# Refining a nanobody against a CDI immunity protein

The starting design is a 126-residue nanobody (VHH) directed at a CDI immunity protein domain-containing protein from Bacillota. All structures and binding effects here are computed, not measured.

Target: MIINNKNKSKIEELLNLYYWVIGDEKLLFVLDKYSNCEGFGVENIWCCFANEFQEWEEDYFGESGVEYYFDYPALEKDCMVILTYKEFYEYLLDFCKKYVEKHSEEKDIIYEYLNNIKVNLNLNL

Starting design: QVQLVESGGGLVQPGGSLRLSCAASGSTFSFVDMGWYRQAPGKQRELVAHISSSGSTYYADSVKGRFTISRDNAKNTVYLQMNSLKPEDTAVYYCNEGRKFGGRSGFRVLPSANSWGQGTQVTVSS

Structure prediction before any mutation:
Amino acid sequence: MIINNKNKSKIEELLNLYYWVIGDEKLLFVLDKYSNCEGFGVENIWCCFANEFQEWEEDYFGESGVEYYFDYPALEKDCMVILTYKEFYEYLLDFCKKYVEKHSEEKDIIYEYLNNIKVNLNLNL
Amino acid sequence: QVQLVESGGGLVQPGGSLRLSCAASGSTFSFVDMGWYRQAPGKQRELVAHISSSGSTYYADSVKGRFTISRDNAKNTVYLQMNSLKPEDTAVYYCNEGRKFGGRSGFRVLPSANSWGQGTQVTVSS
Repeated sequence: MIINNKNKSKIEELLNLYYWVIGDEKLLFVLDKYSNCEGFGVENIWCCFANEFQEWEEDYFGESGVEYYFDYPALEKDCMVILTYKEFYEYLLDFCKKYVEKHSEEKDIIYEYLNNIKVNLNLNL
Repeated sequence: QVQLVESGGGLVQPGGSLRLSCAASGSTFSFVDMGWYRQAPGKQRELVAHISSSGSTYYADSVKGRFTISRDNAKNTVYLQMNSLKPEDTAVYYCNEGRKFGGRSGFRVLPSANSWGQGTQVTVSS
């Protein structure tokens, strides 16, 4: 099942599940992966960037963007979210802002990664 | 970037054995799945074996029963024990982080595009 970009609250719910499953101890590792245009995943939840696929590969989903996949039993039904780089960054920024409110000692390193990600995705935000 | 250094390759006769090692840098080794890949001249790189961060393993059909992947998280090291070697196993062998990709029909792994090392040559020849 592919989630429509018009359902922002559902997308936020799914991305919160992703980070909850990953866990706080891996957040900086995941941001480092994102800064290299790579995703990360565990068990039944994973993230991939478009540049990780070649056009001839079965799982290719386009020239740009970020894909999140949620397999049973993480959800009752298998679910996929495909985001533009802008959408991806906006959701990530919102999550990290809430995270640093409760982890202020990590604020500087997290914002450094966020800036690197923004630059590497060529975003004018 | 994670640095990965392969070693243990060499020249061996058919039926022989080799043990490959892959040393990884950093404290995050225990977070990632790891895999062994191989590339023969003129061929595409192919997955040989995979081990998850929790120790679950997968093998390509061509090596199942002959090769064993293992990991030692305390040493940041992945191993490939290669038994009953055949000439068709001749290739450069690489380790890399791998990400299990999809849980539906079949097993698929997406390696890190930026972490490939120099590899270690395995040559099986009489």

Numbering is sequential along each chain, not by an antibody scheme. The binder's CDR1 rests against a target helix, where T28, F31 and V32 meet target F29. CDR3 stretches across target W46, C48 and F53, while binder E97, R99 and R108 form salt bridges with target K33, E52 and D59, respectively. Each round modifies the running best, initially this design.

## Round 1: V32I and R99K

Binder V32 contacts target F29, while R99 pairs with target E52 and hydrogen-bonds to the backbone of G39 and C47. The double substitution ranks higher and becomes the running best. I32 stays against F29. K99 keeps the E52 and G39 bonds and now touches target W46, and binder S54 gains a hydrogen bond to target E43. Either substitution may improve the fit, but their effects cannot be separated.

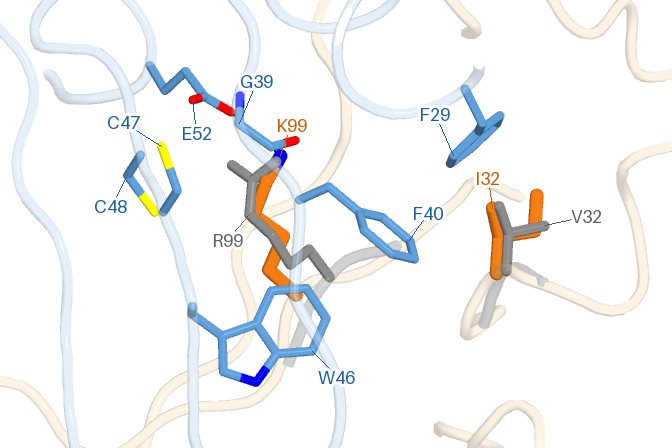
V32I and R99K near target F29, G39, W46 and E52, with old side chains gray, new ones orange and target residues blue. Dashes in these pictures mark polar contacts in a single prediction; the text counts only contacts that most of the models share.

## Round 2: K99D and G102R

Binder K99 pairs with target E52, and the backbone of G102 hydrogen-bonds to target D71. This variant is a poorer predicted binder and is dropped. R102 forms salt bridges with target D71 and D78, but D99 loses E52 and lies against target F40 and G41. Reversing the charge near E52 plausibly costs more than the arginine supplies.

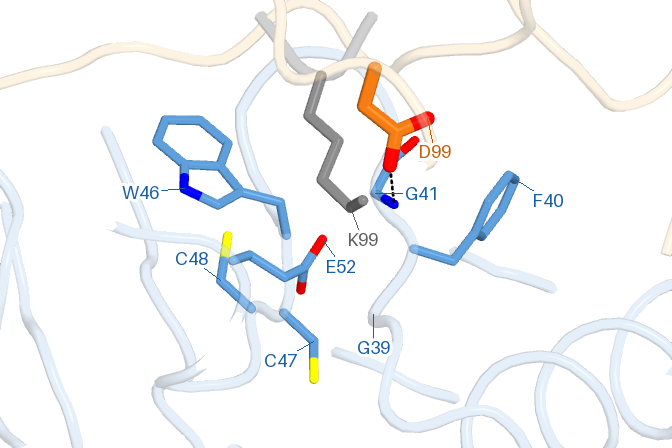
K99D with target F40, G41 and E52.

## Round 3: D33T

In CDR1, binder D33 lies against target W46. Threonine ranks far lower, so aspartate stays. T33 holds no consistent target contact, suggesting that the shape or charge of aspartate helps seat the binder beside W46.

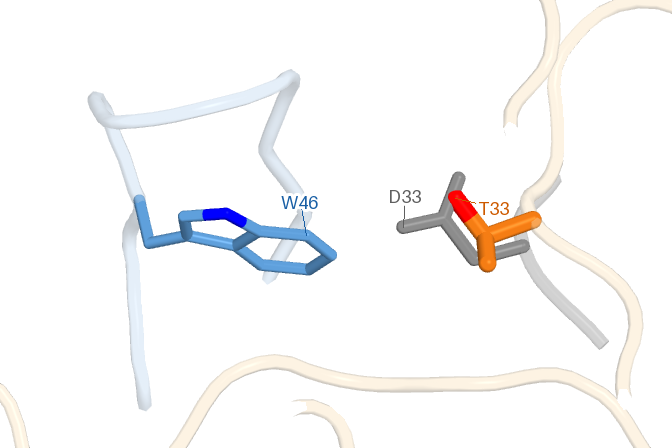
D33T with target W46.

## Round 4: R108I

Binder R108 touches target F53 and pairs with E57 and D59. Isoleucine ranks about level and is not adopted. The pose shifts, I108 only grazes E57, and binder K99 leaves target W46. The arginine's salt bridges appear dispensable, perhaps because water competes for these charges.

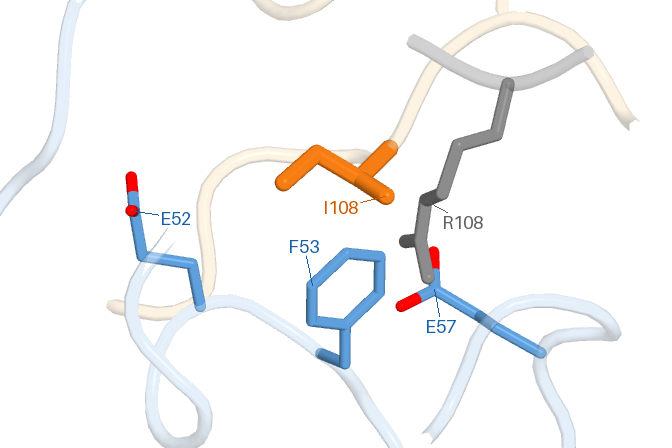
R108I near target F53 and E57, with the old binder overlaid on the new pose.

## Round 5: F101D

Binder F101 nestles among target W46, F53 and Y69. Aspartate leaves predicted binding essentially unchanged, and F101 is retained. D101 sits beside the like-charged target D59, while binder R108 gains a salt bridge to target E52. The contacts do not readily explain why losing the ring costs so little.

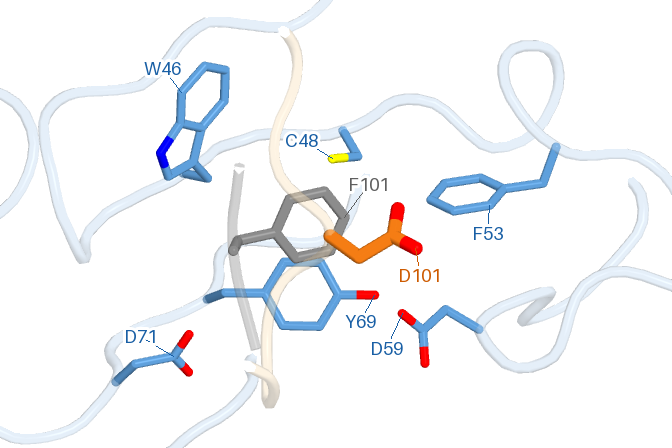
F101D with target W46, F53, D59 and Y69.

## Round 6: F31L and L110Q

Binder F31 rests on target K26 and F29, and L110 on target E52 and F53. The pair underperforms badly in silico and is discarded. L31 reaches only F29, which binder I32 no longer touches. Q110 hydrogen-bonds to target E57 and the E52 backbone. Looser CDR1 packing is a plausible cause, though either substitution could be responsible.

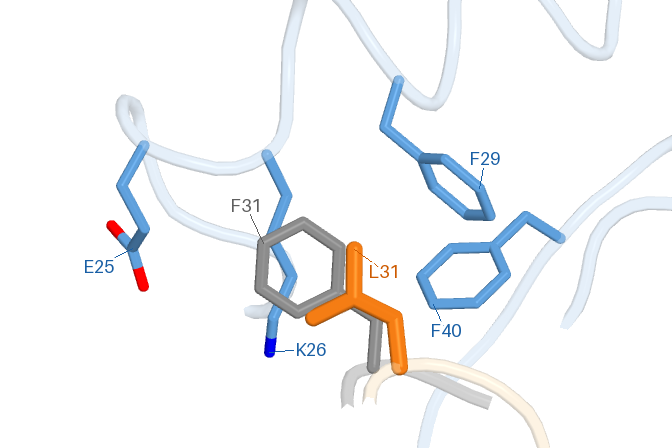
F31L with target K26 and F29.

## Round 7: F31W and F101Y

Binder F31 covers target K26 and F29, while F101 meets target W46, F53 and Y69. The variant ranks about the same, leaving the running best in place. W31 preserves both helix contacts, and Y101 lies against target C48 and F53, hydrogen-bonding to D59. Both sites seem to accept a different aromatic ring.

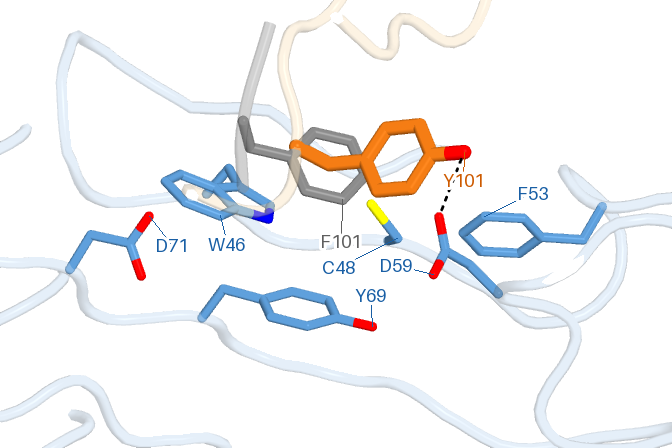
F101Y with target C48, F53 and D59.

## Round 8: F31D

Binder F31, the ring against target K26 and F29, becomes aspartate. This is predicted to weaken binding greatly and is rejected. No reliable pose emerges, so new contacts cannot be assigned. A short, charged side chain probably cannot replace the ring's nonpolar contact with F29.

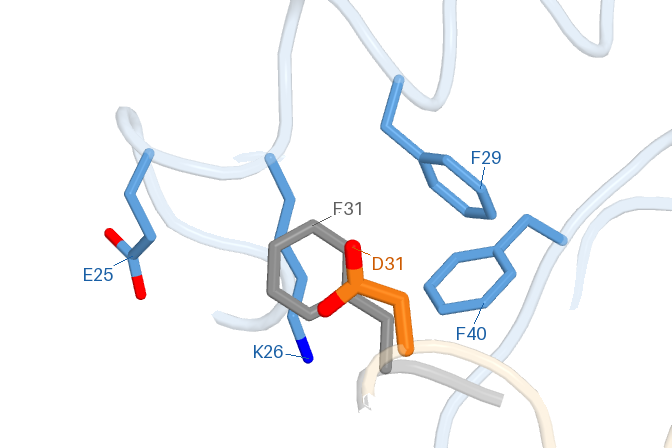
F31D with target E25, K26 and F29.

## Round 9: R108W

Tryptophan replaces binder R108, which touches target F53 and pairs with E57 and D59. The design ranks lower and is set aside. W108 lies against target E58 and D59. Since isoleucine also forfeits the salt bridges without penalty, the likelier problem is a bulky ring against this acidic loop.

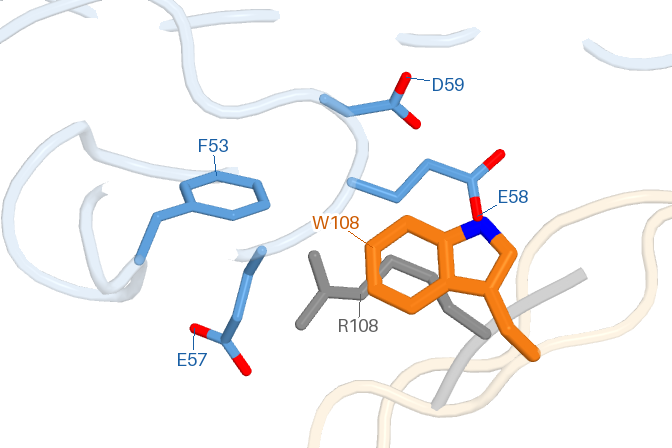
R108W with target F53, E57, E58 and D59.

## Round 10: S105W

Binder S105 contacts target E58. Tryptophan makes little difference to the ranking and is not kept. W105 finds no lasting partner on the target, so its extra surface apparently goes unused.

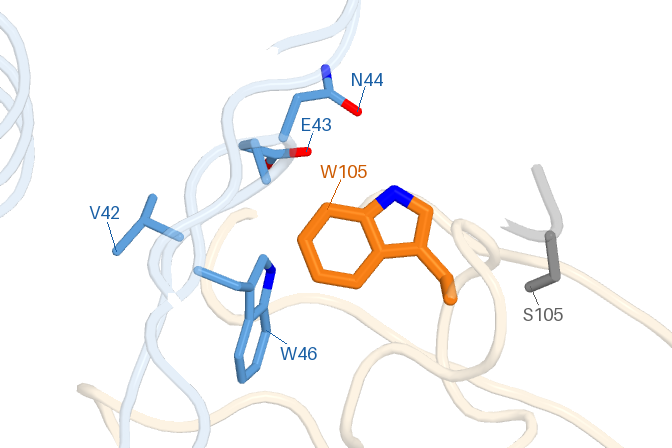
S105W near target E43, N44 and W46, with the old binder overlaid on the new pose.

## Round 11: G102R

Binder G102 hydrogen-bonds through its backbone to target D71. Arginine alone outperforms the running best in silico and is carried forward. R102 preserves that bond, lies along D71 and adds a salt bridge to target D78. Positive charge appears to suit this acidic spot, which points to K99D as the liability in round 2.

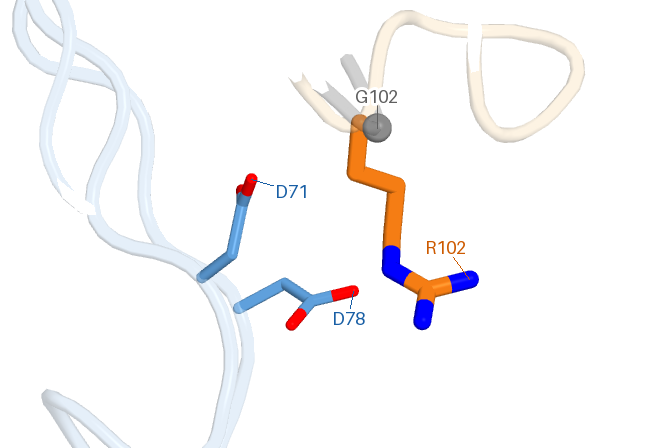
G102R with target D71 and D78.

## Round 12: K100A

Binder K100 makes a backbone hydrogen bond to target W46. The alanine variant is a better predicted binder and becomes the running best. A100 keeps the bond, while binder R108 loses touch with target F53. These contacts do not explain the gain, although shedding a long, unpaired side chain may help the loop settle.

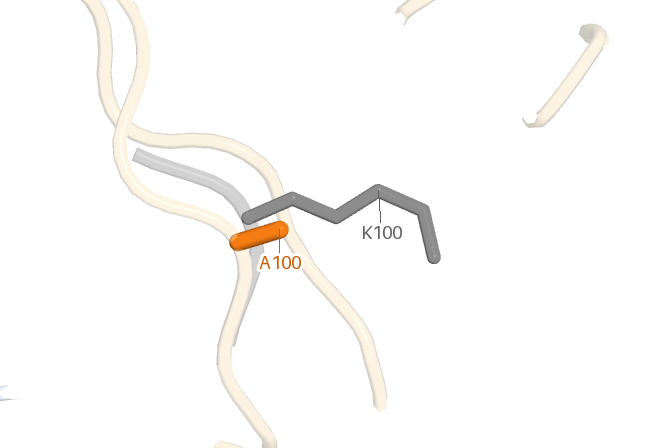
K100A, with no target residue close enough to draw.

## Round 13: G103Y

Binder G103 only brushes target D59 and M80. With tyrosine, the design ranks far lower, and glycine remains. Y103 contacts target D59 and Y69 and hydrogen-bonds to E67, but binder F101, R102 and R104 lose contact with target F53, D78 and E58, respectively. The ring seems to displace its neighbors, or the loop may need glycine's flexibility.

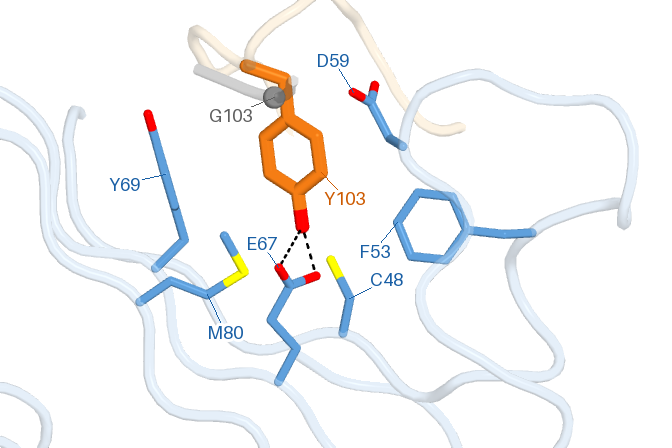
G103Y with target D59, E67, Y69 and M80.

## Round 14: S52N and S56H

In CDR2, binder S52 hydrogen-bonds to target E43, which S56 just reaches. The pair performs comparably in silico and is not adopted. N52 and H56 both merely skim E43, suggesting that the lost hydrogen bond contributes little.

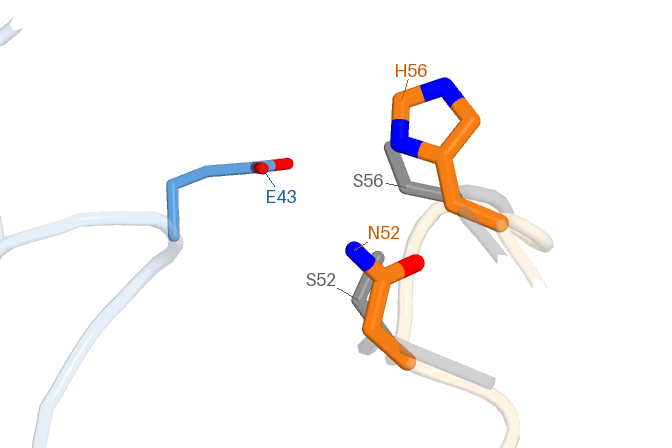
S52N and S56H with target E43.

## Round 15: S105A

Binder S105 now hydrogen-bonds to target E58. Alanine leaves the ranking about where it was, so serine stays. A105 makes only glancing contact with target E58 and D59. As with tryptophan, the hydroxyl seems expendable.

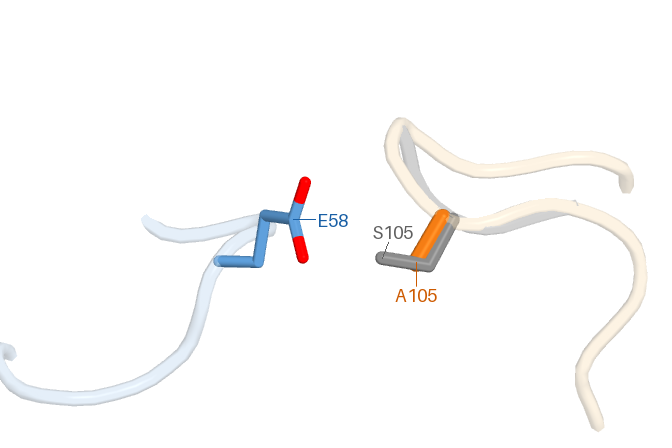
S105A with target E58.

## Round 16: S56T

Binder S56 sits at the fringe of target E43. Threonine has no clear effect on predicted binding and is not retained. T56 is equally peripheral, which may explain the result, and a new salt bridge from binder R104 to target D59 brings no evident gain.

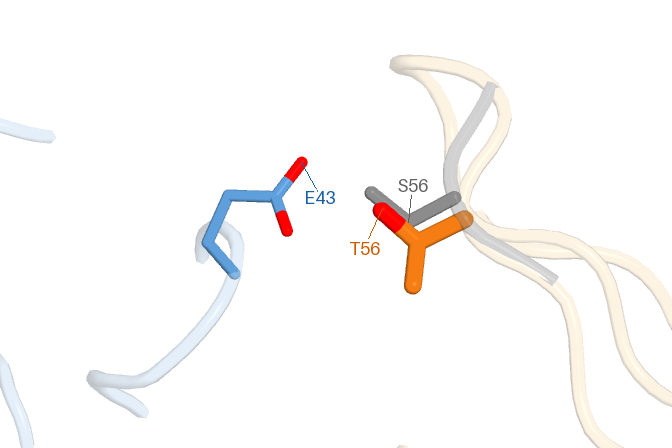
S56T with target E43.

## Round 17: K99N and S112K

Binder K99 pairs with target E52 and touches G39, W46 and C48, while S112 grazes target E38. This variant is a much poorer predicted binder and is dropped. N99 hydrogen-bonds to the G39 backbone but loses E52, and K112 forms no salt bridge with E38. Binder D33 and R102 also lose target W46 and D78, respectively. Removing the charge at 99 is the likelier cause, echoing round 2, though it is not tested alone.

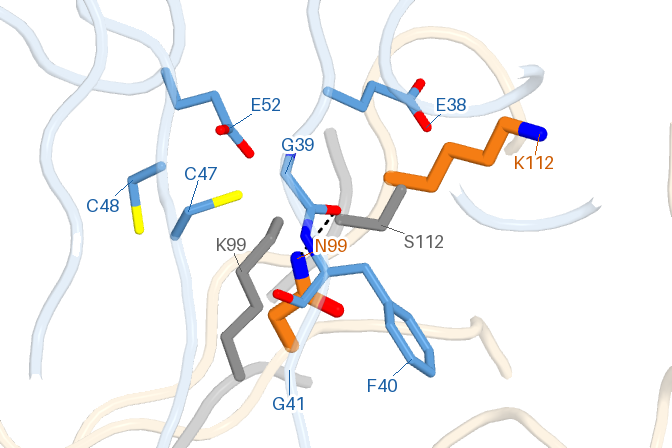
K99N and S112K with target E38, G39, F40 and E52.

## The resulting design

The overall best is the round 12 design, carrying V32I, R99K, K100A and G102R. It ranks far higher than the start, and its interface is predicted with confidence.

Final design: QVQLVESGGGLVQPGGSLRLSCAASGSTFSFIDMGWYRQAPGKQRELVAHISSSGSTYYADSVKGRFTISRDNAKNTVYLQMNSLKPEDTAVYYCNEGKAFRGRSGFRVLPSANSWGQGTQVTVSS

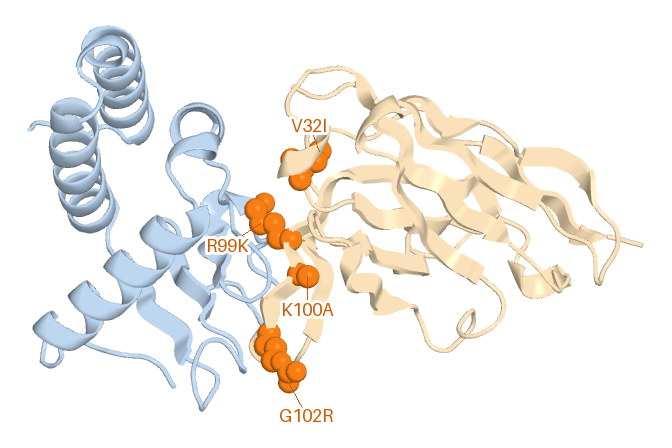
The final complex, with the target pale blue, the binder pale orange and side chains that differ from the start as orange spheres.

## What this target wants

The predictions favor a binder that covers the target's helical F29 with CDR1 and brings well-placed positive charges to acidic residues with CDR3. In CDR1, they favor an aromatic ring at 31, supported by isoleucine at 32, and aspartate at 33 beside target W46. In CDR3, they favor lysine at 99 toward target E52, alanine at 100, arginine at 102 toward target D71 and D78, and glycine at 103.

Binder positions 52, 56, 101 and 105 tolerate the substitutions tried, without benefit. The predictions argue against aspartate at 31, threonine at 33, bulky rings at 103 or 108 and, probably, losing the positive charge at 99. New contacts appear worthwhile only when they leave these anchors in place.